The binder covered a mostly helical surface of the target, UniProt Q553D3, where a patch of isoleucine and phenylalanine side chains lay among polar and charged ones.

Target sequence: NRFKSVNELYSTELSYLNSLLILRDFYFIPMEVEARVTKLFKSEEINKVFSNLKSILQISTEITHLLEERLSVSPVKIGDIFVKFAPIFKIYVEYVNNFDKVAPQLKAMTENPQSKKFFSEQRNKSRVATDINSLLIMPVQRCPRYELLLREILKHTQEDHVEFKNIKSAYESIKDINKYINDR

Starting minibinder, 95 residues: GSRVKILVIVMGDSPEKLREFAERVIEEARKLAEKLGGKITVVVTEDGNRLLIVITVEGLTPEEAKEIAERFKELAEELAKKLGLEVYIIVEIEK

In silico complex, binder last:
């Protein structure tokens, strides 16, 4: 039903946000500290791995907060969120276009045994079995998943429903953004 | 009272123009919040050629929240154009 599909959008956004926080707190920030203190990493290497992660994290943070507030109020209205954020998702182009460079960069860095040990230790501290490569692909997959989630919500939204126009607009806007990201 | 939350993402090739944008936008937001008696919080994050600015103003009437949201969006968009910067602005009025 419609309620289930809206909750799936929220629960997967929260899961996505948590993955981005793991990337920031257990990898990005500690790697920047090591770059300053021990010189284990160069800033260029860190930037190549993470690209514009901080921007993506902020966007997901704001979407998560908005979804939480909208789900606590009746009637539940979330379509306008995605209409508003769709133009901002253009920043995902930078992340997506950089992604082919990430795995080779990580492989090159882990040829250094100290770096390999660092990644292993941070993974253990995060208490997540997923390796960093599996986390780093998630932003590549997120915008296409928004399209699918919005399509499912629209499918369960009757034409006379108060949210029909907004969900349809959100779906079309995200579909256009996915085309934009794919063409770049 | 009502709360206004504003997400500004501004980007461009000039770090100096980005800093000028941020300083002027934050100063105007503080002036507007003070004039209306609102409590303001500002968080700035740098990310390459982008600044992410989150502004929250609390303690406003619904009319004041709408006024600050509209005036701030117009000011930020005009300033970005003047400085040759690309900007995205999300404004939410809560409660």
């Amino acid at each position: 039903n419609r309620f289930k599909s809206v909750n799936e959008l929220y629960s997967t956004e929260l899961s996505y946000l948590n993955s981005l926080l793991i990337l920031r707190d257990f990898y990005f920030i500690p790697m920047e500290v090591e770059a300053r203190v021990t010189k284990l990493f160069k800033s260029e290497e860190i930037n190549k791995v993470f690209s514009n992660l901080k921007s993506i994290l902020q966007i997901s943070t704001e979407i998560t907060h908005l979804l939480e507030e909208r789900l606590s109020v009746s009637p539940v209205k979330i379509g306008d969120i995605f209409v508003k954020f769709a133009p901002i998702f253009k920043i995902y182009v930078e992340y997506v276009n950089n992604f082919d460079k990430v795995a080779p960069q990580l492989k090159a860095m882990t040829e250094n045994p100290q770096s390999k040990k660092f990644f292993s230790e941070q993974r253990n501290k995060s208490r997540v079995a997923t390796d960093i490569n599996s986390l780093l692909i998630m932003p590549v997959q997120r915008c296409p998943r928004y399209e699918l989630l919005l399509r499912e919500i629209l499918k369960h939204t009757q034409e006379d429903h108060v949210e029909f126009k907004n969900i349809k607009s959100a779906y079309e806007s995200i579909k256009d953004i996915n085309k934009y990201i794919n063409d770049r | 009272g009502s709360r206004v939350k504003i997400l500004v993402i501004v980007m461009g090739d000039s770090p100096e123009k980005l800093r000028e944008f941020a300083e002027r936008v934050i100063e105007e937001a503080r002036k507007l919040a003070e004039k209306l008696g609102g409590k303001i919080t500002v968080v700035v994050t740098e990310d390459g050629n982008r600044l992410l600015i989150v502004i929250t103003v609390e303690g406003l009437t619904p009319e004041e929240a709408k006024e600050i949201a509209e005036r701030f969006k117009e000011l930020a968009e005009e300033l970005a154009k003047k400085l040759g910067l690309e900007v995205y602005i999300i404004v939410e009025i809560e409660k």

The binder met this surface with four strands. Each step mutated the template, meaning the best design so far. All structures and outcomes came from comparing computed models, and none was measured.

## Step 1: L52→Y and F72→L

Binder L52, on strand 3, rested against target S55 and Q58, while F72, in the binder's second helix, had no consistent target contact. The predicted verdict on this variant was a greatly impaired binder.

It could not be placed reliably on the target. Tyrosine's bulk or hydroxyl may have fitted poorly, but the two mutations were not separated.

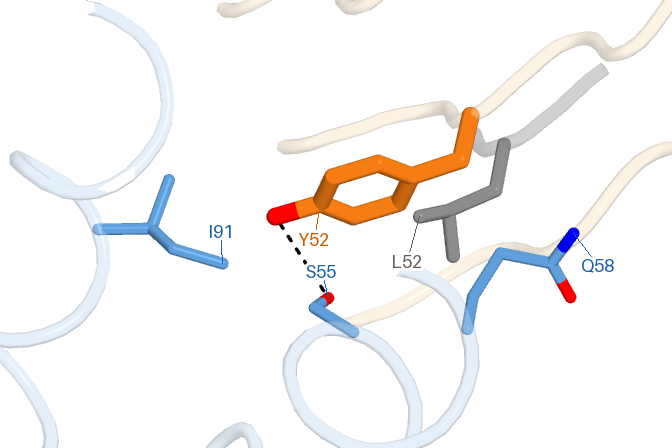
L52→Y near target S55, Q58 and I91, with the old side chain gray, the new one orange and target residues blue. Each close-up shows one of several predicted models, with close polar atoms joined by dashes; a bond that most other predictions lack is treated as absent in the text.

## Step 2: T45→W and F72→L

The same helix mutation accompanied a change on strand 2, where T45 leaned on target K54. The pair was computed to be strongly unfavorable.

Again no dependable pose emerged. Tryptophan was perhaps too large for a site that had held a small polar residue.

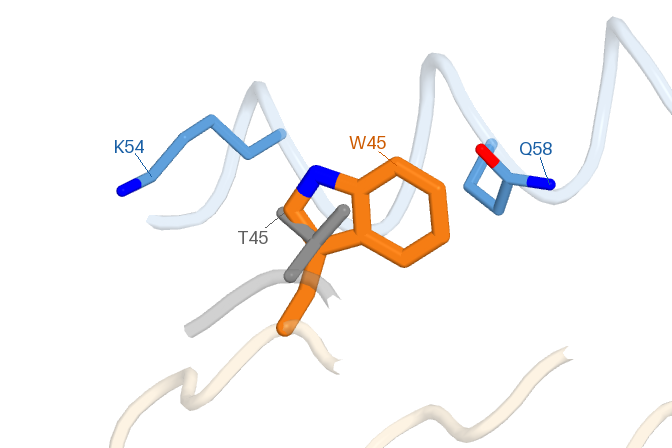
T45→W beside target K54 and Q58.

## Step 3: V54→T and F72→L

V54, on strand 3, only grazed target Q58 and E62, and binder F72 lay outside the interface. With both mutations introduced, binding was expected to weaken.

T54 brushed only target Q58. Binder L7 and I9 lost their packing against target F85 and I59, and binder E92 lost its salt bridge to target R70. A new hydroxyl may have unsettled the hydrophobic face.

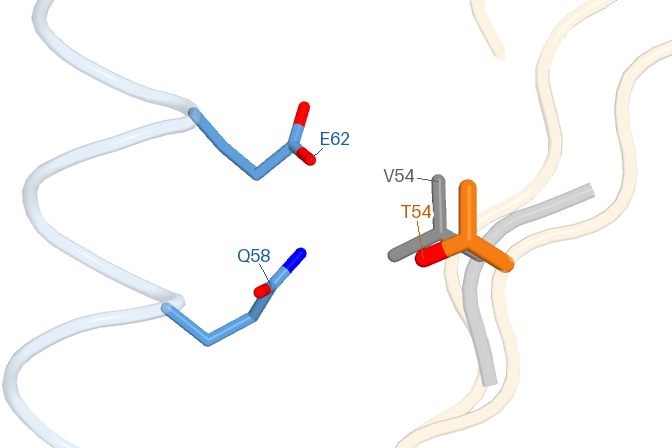
V54→T beside target Q58 and E62.

## Step 4: I9→M and M11→E

On strand 1, I9 sat against target I59 and M11 skimmed target I91. As far as predicted binding went, the pair was beneficial, and it became the template.

M9 reached target I88 and K90, and E11 formed a salt bridge with that lysine, although strand 2 lost its backbone hydrogen bond to target K54. A flexible hydrophobic chain and a complementary charge could each have helped.

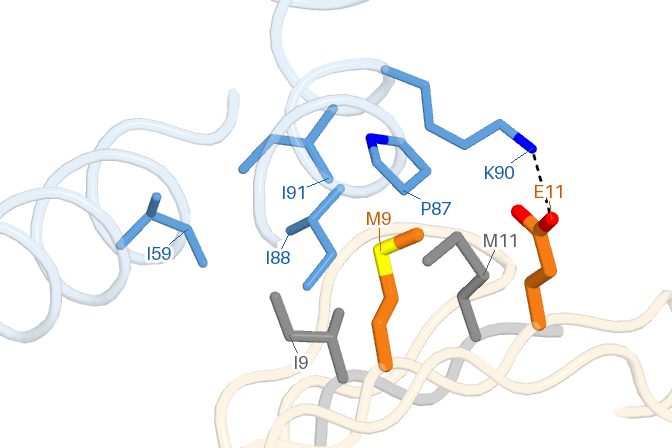
I9→M and M11→E among target I59, I88, K90 and I91.

## Step 5: M9→I, E11→R and F72→L

Alongside the helix mutation, this step replaced M9, which touched target I88 and K90, and E11, which paired with that lysine. The prediction placed the variant far below the template.

No trustworthy pose remained. Since the starting design had tolerated I9, repulsion between the new arginine and target K90 was a plausible cause.

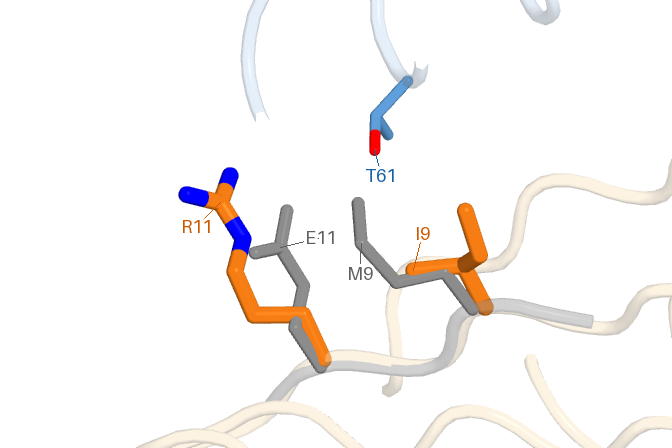
M9→I and E11→R near target T61, with the old binder overlaid on the new pose.

## Step 6: D47→Y and V54→Y

D47, on strand 2, hydrogen-bonded to target N52 and S55, and in this template V54 lay against target Q58 and E62. The modelled verdict was a severely impaired binder.

Y47 hydrogen-bonded to target S51 instead, and Y54 to target E62, which lost its packing with binder K5 and L7. The two large rings probably displaced better interactions than they supplied.

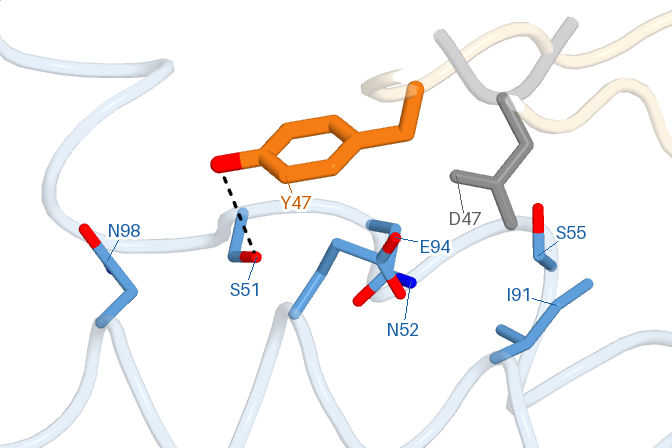
D47→Y among target S51, N52, S55 and E94.

## Step 7: M9→F, E11→M and F72→L

The helix mutation returned with new replacements for M9, the neighbor of target I88 and K90, and E11, the lysine's charged partner. The combination was predicted to be highly unfavorable.

F9 contacted target I88 and I91, but M11 found no lasting partner. As in step 5, losing the salt bridge offered a likely explanation.

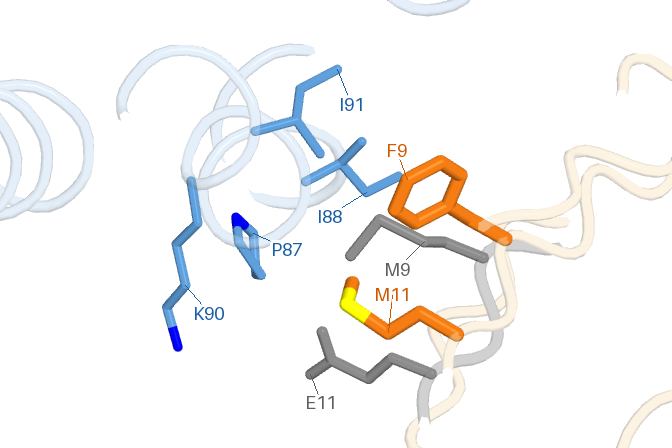
M9→F and E11→M near target I88, K90 and I91.

## Step 8: K5→Y and I90→D

K5, on strand 1, made a salt bridge to target E62 and a hydrogen bond to target H65. Binder I90, on strand 4, nestled against target K84, F85 and I88. With both replaced, binding was expected to weaken sharply.

The binder's placement became uncertain. Pressing a carboxylate onto a hydrophobic patch is costly, and removing a charge pair may have compounded the harm.

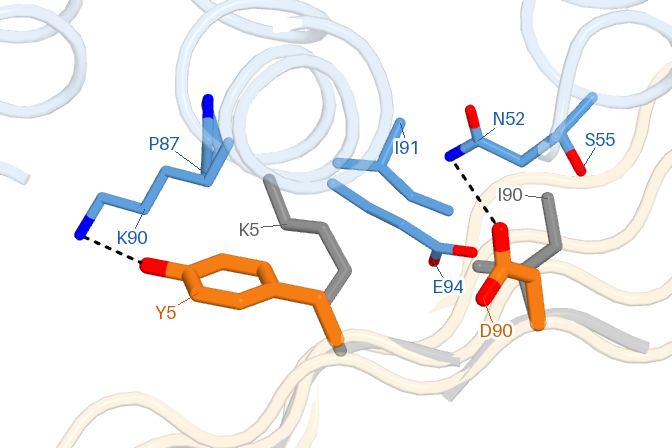
I90→D and K5→Y, with the old binder overlaid on the new pose, near target N52, S55, P87, K90, I91 and E94.

## Step 9: L52→F and F72→L

Binder L52 now touched target S55 and I59, while binder F72 still had no regular target contact. For predicted binding, the pair was slightly beneficial, and both mutations joined the template.

F52 spanned target S55, Q58 and I59, and L72 stayed off the interface. The ring may have filled the site more fully. The contrast with step 1 cast suspicion on tyrosine's hydroxyl, though the templates differed.

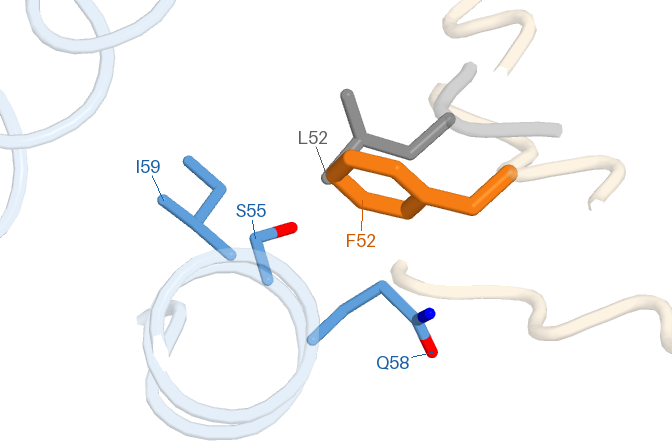
L52→F against target S55, Q58 and I59.

## Step 10: E92→W

E92, on strand 4, touched target L66 and formed a salt bridge with target R70, close to the target's like-charged D80. Modelling placed this mutation below the template.

W92 contacted target L66, K84 and F85 and hydrogen-bonded to target D80. Binder E94 took over the bridge to R70, but binder E11 lost its bridge to target K90. The extra packing apparently did not repay the disruption.

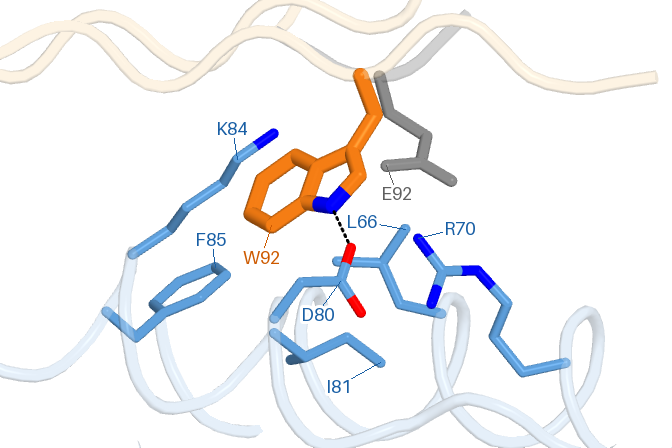
E92→W among target L66, R70, D80, K84 and F85.

## Step 11: K5→R and V91→E

K5 paired with target E62, and V91, on strand 4, hydrogen-bonded through its backbone to target K84. The predicted verdict was an improved binder, which became the template.

R5 kept the salt bridge and also lay against target H65, which gained a hydrogen bond and packing from binder E94. E91 only brushed target K84. Arginine's broader tip may have helped, although neither mutation was tested alone.

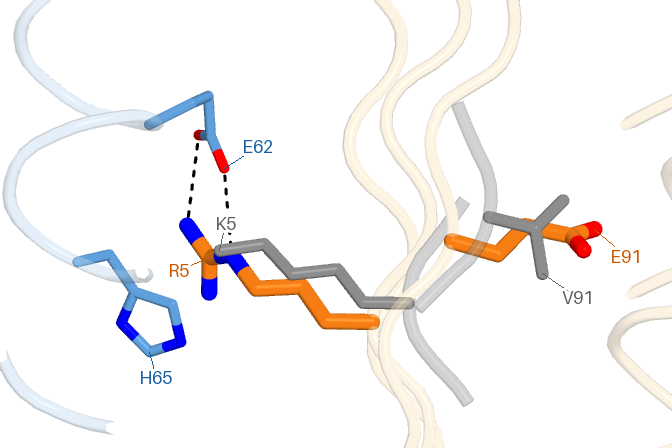
K5→R and V91→E, shown with target E62 and H65.

## Step 12: R5→K, F52→L and E91→V

Three binder residues reverted: R5, which engaged target E62 and H65; F52, which covered target S55, Q58 and I59; and E91, which grazed target K84. The computed effect was unfavorable.

K5 kept the salt bridge but missed target H65, and L52 fell short of target Q58. That suggested the larger side chains were useful, without showing which mattered more.

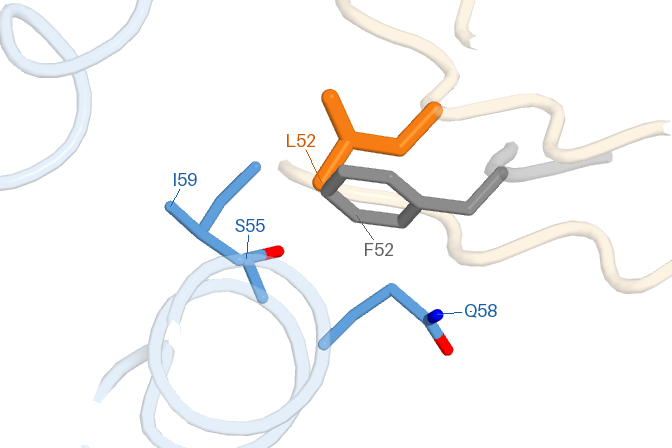
F52→L beside target S55, Q58 and I59.

## Step 13: E46→W and D47→Y

On strand 2, E46 made a backbone hydrogen bond to target K54, while D47 touched target N52 and K54 and hydrogen-bonded to target S55. With the aromatics introduced, binding was expected to weaken greatly.

W46 hardly met target K54, and Y47 traded target S55 for hydrogen bonds to target S51 and E94. As in step 6, tyrosine seemed a poor substitute for the compact aspartate, though it again came with another mutation.

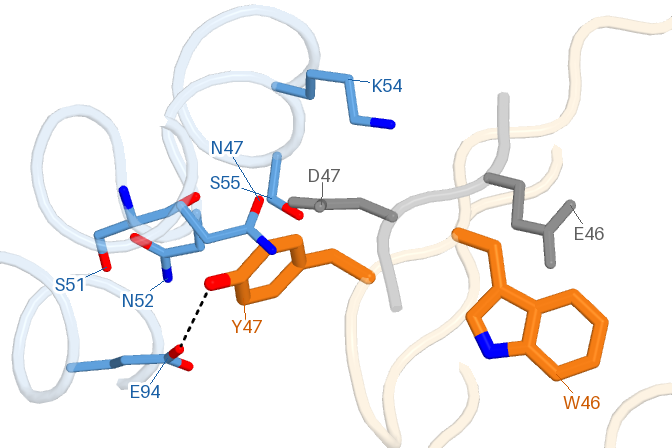
E46→W and D47→Y near target S51, N52, K54, S55 and E94.

## Step 14: K95→H

K95, in the binder's terminal loop, made only glancing contact with target E69. As far as predicted binding went, the mutation was about neutral, and the template was kept.

H95 had no persistent target contact, so this position probably contributed little with either residue.

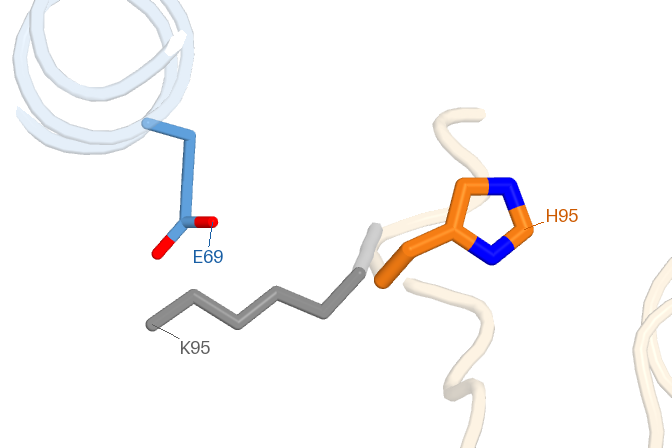
K95→H near target E69.

## The resulting design

The best design came from step 11 and carried K5→R, I9→M, M11→E, L52→F, F72→L and V91→E. It was predicted to be far better than the start, with a confidently modelled interface.

Final sequence: GSRVRILVMVEGDSPEKLREFAERVIEEARKLAEKLGGKITVVVTEDGNRLFIVITVEGLTPEEAKEIAERLKELAEELAKKLGLEVYIIEEIEK

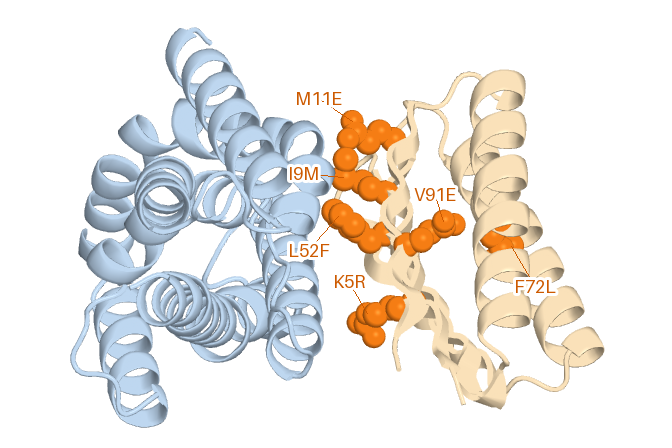
The final complex, with the target pale blue, the binder pale orange and side chains that differ from the start as orange spheres.

The predictions favored a hydrophobic center: binder L7 against target F85, M9 against target I88 and I91, F52 over target I59, and Y88 and I90 around target I88. Around it they favored complementary charges, with binder R3, R5, E11 and E92 meeting target E69, E62, K90 and R70, respectively. Small polar side chains suited strand 2, where T45 and D47 hydrogen-bonded to target Q58 and S55.

They disfavored variants with bulky aromatics at binder positions 45 to 47 or 92, hydroxyl-bearing residues at 52 or 54, aspartate at 90 together with tyrosine at 5, or a replacement for the glutamate at 11. Most of those mutations came in combinations, so the broad pattern was the safer lesson: a snug nonpolar middle, compact hydrogen-bonding residues beside it, and opposite charges paired around the rim.